The starting design is a 63-residue minibinder that lays two helices and the loop between them against a mostly helical face of its target, a lambda phage conserved protein from Alteromonadales.

Target sequence: MDNEKIRKLRELIDDVANSSTKKSAAPYAQKLDSMVANIIGDLNGYTAGKLTEAVIYAKEASGEVSNRENLLSSMRNSWAVFESDVINGDSGKQKK

Starting design: SSKMTPEERALRERYLKQAESLRRRAEKQGGKPDWKPALYAAVFARFNERLAELREKRKEKAQ

The two are predicted to dock like this:
Amino acid sequence: MDNEKIRKLRELIDDVANSSTKKSAAPYAQKLDSMVANIIGDLNGYTAGKLTEAVIYAKEASGEVSNRENLLSSMRNSWAVFESDVINGDSGKQKK
Amino acid sequence: SSKMTPEERALRERYLKQAESLRRRAEKQGGKPDWKPALYAAVFARFNERLAELREKRKEKAQ
Repeated sequence: MDNEKIRKLRELIDDVANSSTKKSAAPYAQKLDSMVANIIGDLNGYTAGKLTEAVIYAKEASGEVSNRENLLSSMRNSWAVFESDVINGDSGKQKK
Repeated sequence: SSKMTPEERALRERYLKQAESLRRRAEKQGGKPDWKPALYAAVFARFNERLAELREKRKEKAQ
């Protein structure tokens, strides 16, 4: 997966999570689901799971929710693992 | 008899619907089969976290 796709995927995740209502999140969530559906089949199970977690937390963080900061923290943690796995695994680079 | 309350069952149905929607969309793309177990595992792990939080709140109220 290239860096542009990773950046665009994170941008959609943030757009969902930062939406002021669940209704305003819906167009971003639909685009996010489509982008995830296009790539999840190429991911190993662990990496696919972490992406799924980040998406779930982002959707739950949208709108007026009492635990937003906890949801955002969980979202960021799952994203960090996903991003690290994709960069390290997808690059194919050998360590010296 | 069921050990889940109606509220807990409704919560599970919401997470299941979310998982099924993404699964159906991703299957149209023809991905590898091993992503499906991971998808459901992540969704139900989140549901179980929510379930545990709900039950802990009830336990605190009962004290």

Structures and effects on binding alike come from a model that predicts and rates the interface, and none is measured. The binder's first helix runs along target residues Q30 to N38, with binder Y15 reaching across to target E60. The loop meets target G41, and the second helix covers target I40 and the stretch from G45 to E60.

With A38T, in the binder's second helix, computed binding goes down. The alanine rests on target G45, whereas the threonine variant cannot be placed reliably. Glycine lets a neighbouring helix come very close, probably leaving little room for a branched side chain.

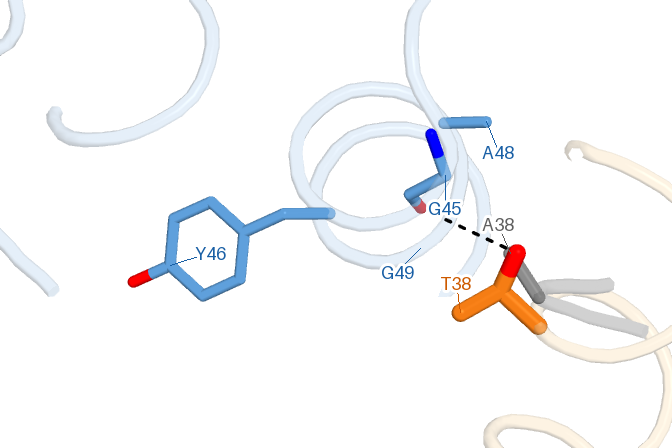
A38T beside target G45, Y46, A48 and G49, with the old side chain gray, the new one orange and target residues blue. Dashes in these pictures mark polar contacts in a single prediction; a bond that most other predictions lack is treated as absent in the text.

R12F and L22M together, both in the first helix, make the design far less likely to bind, by the model. Binder R12 has no stable partner on the target, while L22 lies against target D33, V36 and A37. The variant has no dependable bound structure, so neither change can be singled out from this pair.

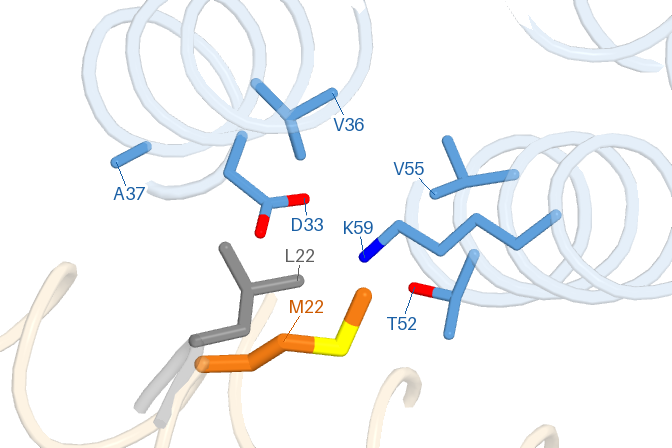
L22M, overlaid on the earlier design's pose, near target D33, V36, A37, T52 and V55.

R46Y sends computed binding sharply down. From the second helix, the arginine lies along target I56 and Y57 and forms a salt bridge with E60. Tyrosine offers a flat surface but no positive charge, which may be why the model no longer settles on a complex.

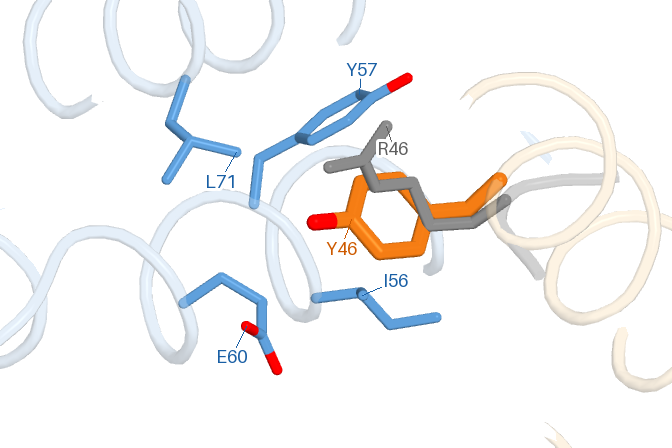
R46Y with target I56, Y57, E60 and L71.

A variant combining Q29H and A38Y is much less likely to bind, by the model, and its placement is uncertain. Binder Q29 originally hydrogen-bonds to target N38, and A38 sits on target G45. Crowding by tyrosine would agree with the A38T result, though the histidine may also contribute.

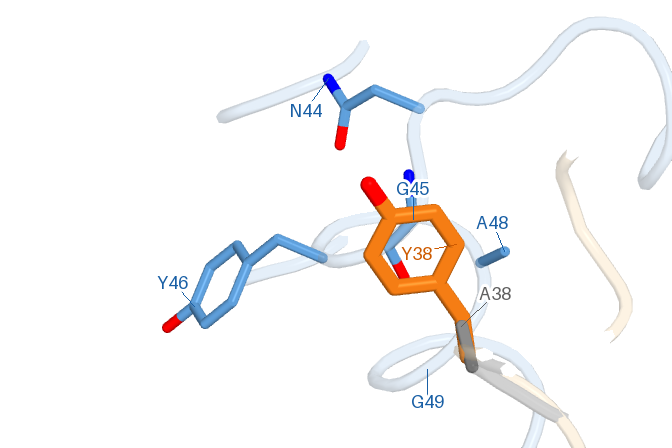
A38Y, overlaid on the earlier design's pose, beside target N44, G45, A48 and G49.

Pairing Q29N with Y40L lowers computed binding greatly. Binder Y40, in the second helix, makes no lasting target contact. Asparagine keeps the amide of Q29 but is one carbon shorter and might fall short of target N38; without a trustworthy complex, the two effects cannot be separated.

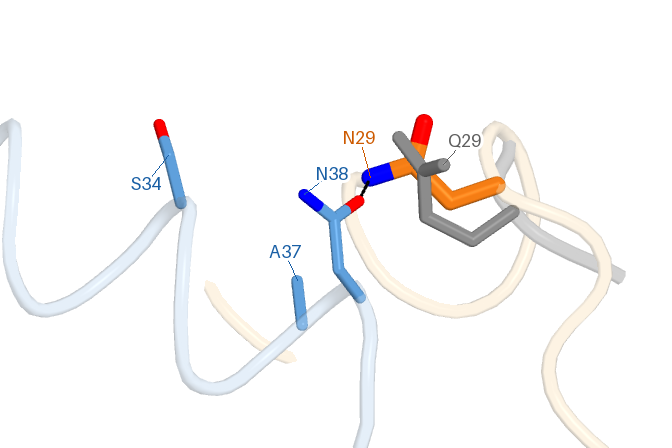
Q29N with target S34, A37 and N38.

Computed binding drops steeply with R25H. This first-helix arginine hydrogen-bonds to target S34 and the backbone of Q30, and leans on target D33 and A37. The histidine variant finds no clear position, plausibly because a short ring cannot span the same polar groups.

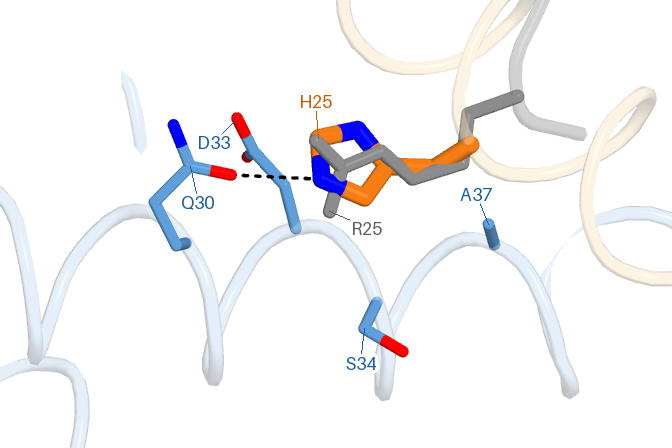
R25H with target Q30, D33, S34 and A37.

By the model, A42H leaves the design far less likely to bind. The alanine, a helical turn beyond binder A38, fits against target G49 and T52, and no convincing complex emerges with histidine. A ring is probably too bulky for this second close approach to a glycine.

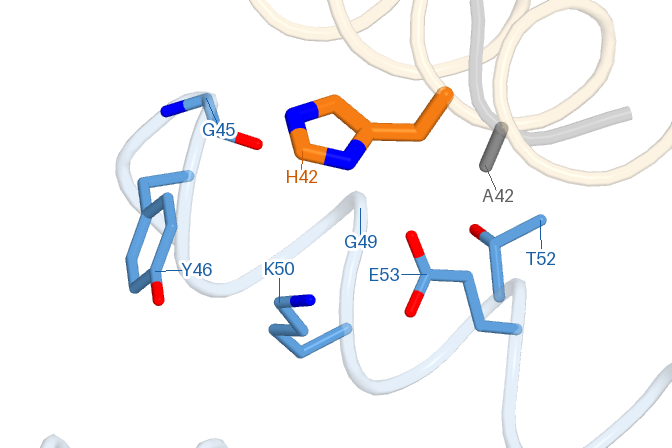
A42H among target G45, G49, T52 and E53.

With L22M and K61A together, computed binding goes up. Where leucine lay against target D33, V36 and A37, methionine only grazes D33, T52 and V55, and binder L39 loses its contact with target T52. Binder position 61, in the second helix, has no steady contact either way, so the contacts do not explain the gain. Neither change is isolated, but methionine is evidently tolerated here, which casts suspicion on R12F in the earlier pair. This variant becomes the best design so far, and both changes carry forward.

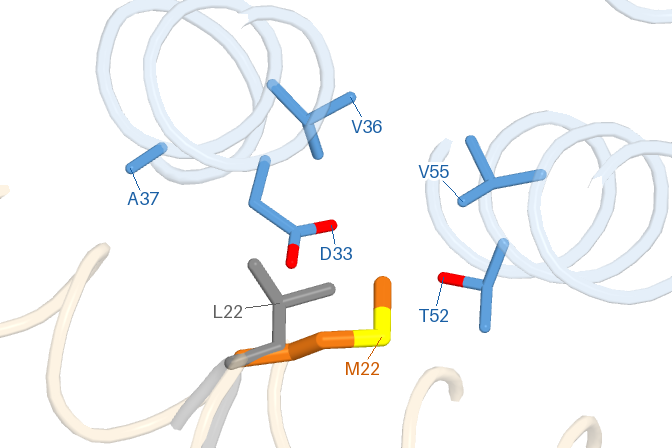
L22M with target D33, V36, A37, T52 and V55.

On that background, W35I makes binding much less likely, by the model. The tryptophan, early in the second helix, covers target I40 and G41; with isoleucine the binding arrangement is unresolved. Hydrophobicity alone seems insufficient where a broad ring can lie over exposed backbone.

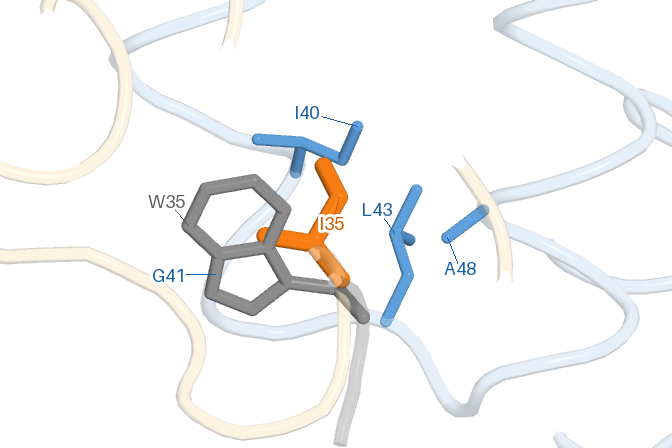
W35I, overlaid on the earlier design's pose, with target I40, G41, L43 and A48.

R25L with W35S brings a large fall in computed binding, and no reliable complex. Leucine cannot make the arginine's hydrogen bond to target S34, and serine offers little to cover target I40 and G41. Either loss could matter, given the single changes at these positions.

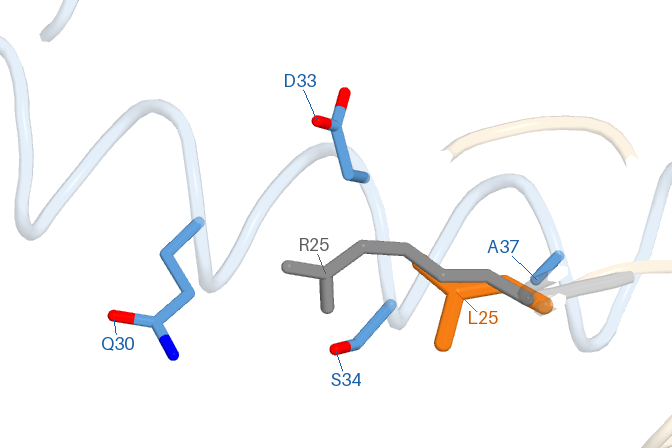
R25L with target Q30, D33, S34 and A37.

Q18F, in the first helix, makes the design far more likely to bind, by the model. Glutamine merely brushes target I56 and K59, while phenylalanine sits firmly against both and against V55. Binder Y15 also gains contact with target I56, and binder M22 with target D33 and V36, although binder R25 leaves D33. The ring appears to cover a nonpolar patch that glutamine served poorly. Q18F is carried forward in the best design so far.

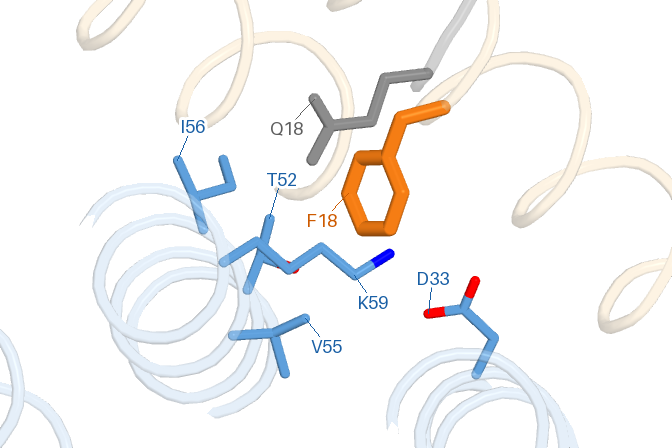
Q18F with target D33, T52, V55, I56 and K59.

R50H leaves computed binding about level. The arginine, in the second helix, rests against target E60, which histidine hardly reaches. That contact seems dispensable, perhaps because binder R46 already pairs with the glutamate. The change is not kept.

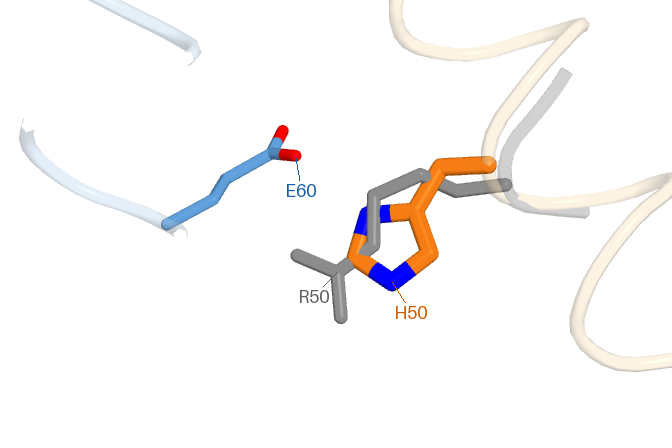
R50H beside target E60.

The loop change K32W takes computed binding far down. Lysine's position makes a backbone-to-backbone hydrogen bond with target G41, bonds to the backbone of D42, and touches D42 and L43. The tryptophan variant cannot be positioned with confidence, suggesting that a rigid, bulky ring fits this turn worse than a flexible, charged chain.

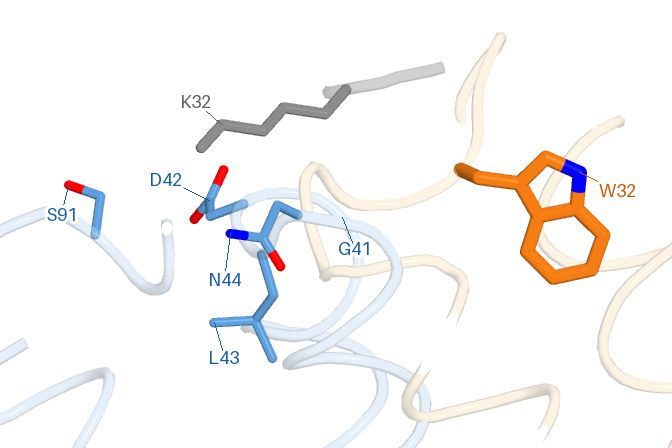
K32W, overlaid on the earlier design's pose, near target G41, D42, L43 and N44.

With F18W, the design is about as likely to bind as before, by the model. Tryptophan keeps target V55 and I56, gives up K59, and adds T52 and a hydrogen bond to D33, while binder R25 loses its bond to target S34. These exchanges may cancel out, and phenylalanine stays.

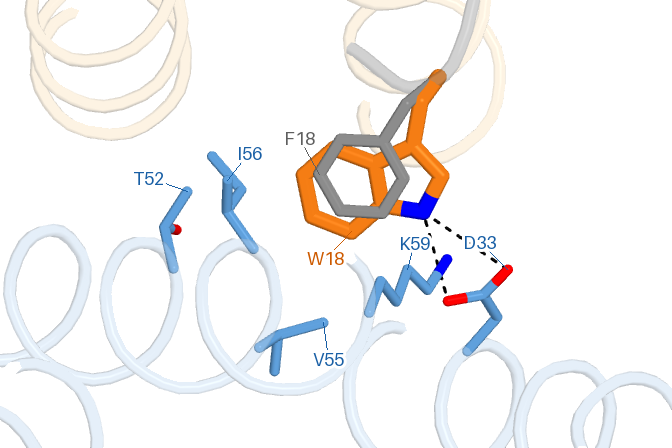
F18W with target D33, T52, V55, I56 and K59.

Combining W35V and R50Y cuts computed binding heavily. The original residues meet target I40 and G41, and target E60, respectively; the variant has no well-defined placement. Valine is the likelier cause, since binder position 35 did not tolerate isoleucine and position 50 accepted histidine, but tyrosine is untested alone.

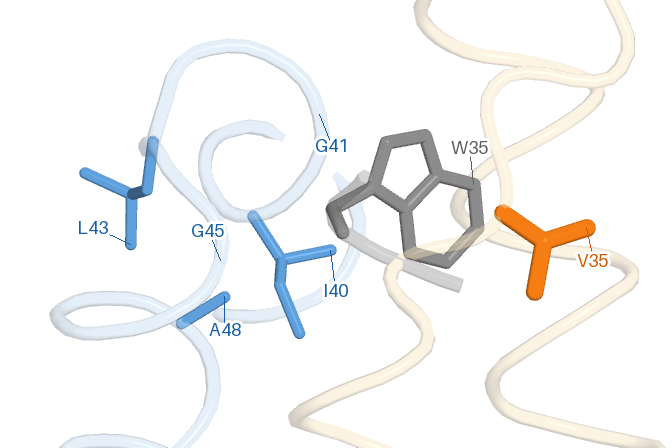
W35V, overlaid on the earlier design's pose, with target I40, G41, L43, G45 and A48.

A26V, in the first helix, is less likely to bind than the best design so far, by the model. Valine retains alanine's contact with target A37 and adds I40, but binder Y15 parts from target I56 and binder D34 from target G45. The extra bulk may shift the binder enough to loosen distant contacts.

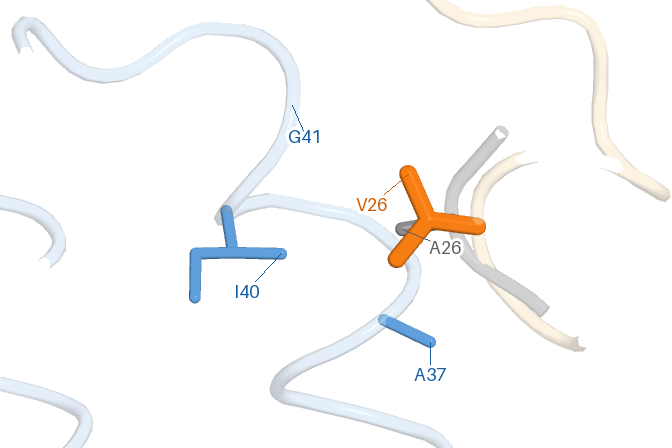
A26V with target A37, I40 and G41.

At the same position, A26F also lowers computed binding. The ring trades target A37 for D33, V36 and I40. Binder M22 moves from target D33 to I56, and binder R25 gains a salt bridge with D33, while binder Y15 and F18 lose target I56 and V55, respectively. As with valine, a larger residue seems to disturb the fit at the nonpolar patch.

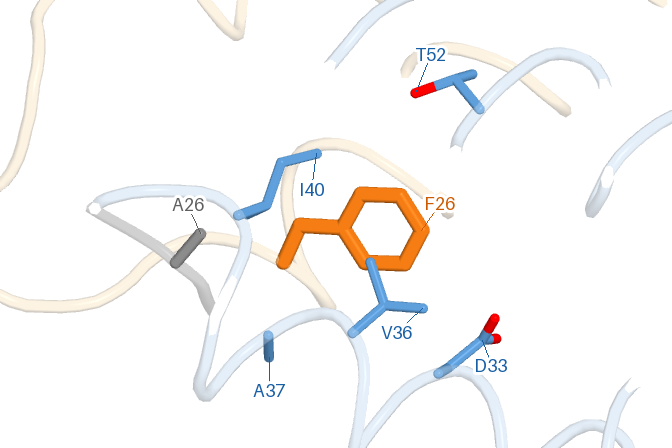
A26F with target D33, V36, A37, I40 and T52.

Computed binding goes down with L39M, in the second helix. Both side chains rest on target T52, so the contacts leave the difference unexplained.

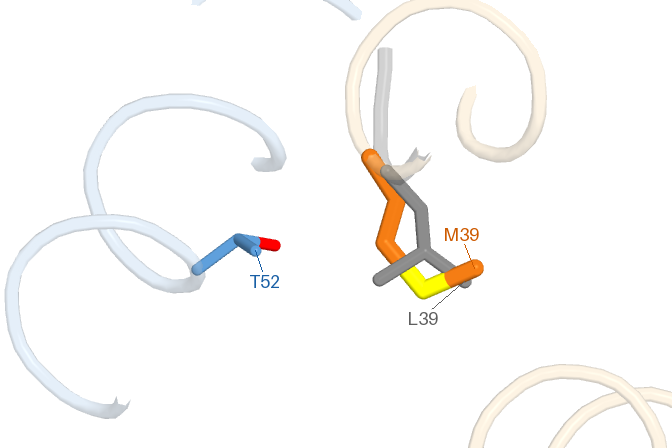
L39M beside target T52.

The best design overall carries Q18F, L22M and K61A. It has a confidently predicted interface and, by the model, is far more likely to bind than the starting design.

Final design: SSKMTPEERALRERYLKFAESMRRRAEKQGGKPDWKPALYAAVFARFNERLAELREKRKEAAQ

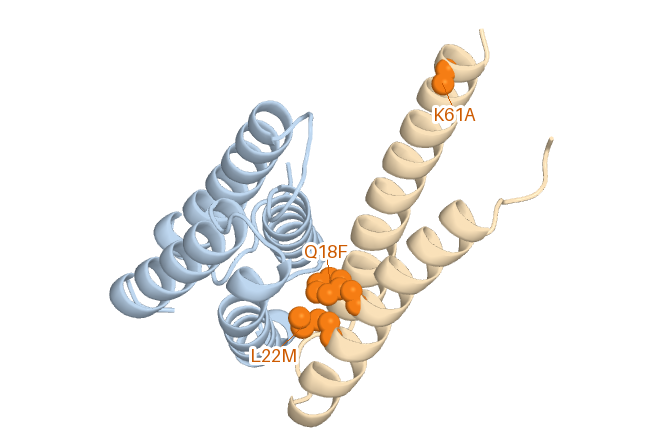
The final complex, with the target pale blue, the binder pale orange and the side chains changed from the start as orange spheres.

The predictions favor an aromatic residue at binder position 18, with phenylalanine and tryptophan doing about equally well over target V55 and I56. They also favor keeping binder W35 across target I40 and G41, and L39 on target T52. Methionine at position 22 suits target D33, V36 and A37, although its benefit appears only together with K61A.

Around these, the model prefers long polar side chains on the binder: R46 paired with target E60, R25 reaching target S34, and K32 at the turn around target D42. Keeping binder Q29 against target N38 is supported only by paired changes, and position 50 accepts histidine. Binder positions 26, 38 and 42, facing target A37, G45 and G49, do best as alanine among the residues tried. The changes to avoid, on these predictions, are added bulk at those close approaches, a smaller side chain at position 35, and rings in place of R25, K32 or R46.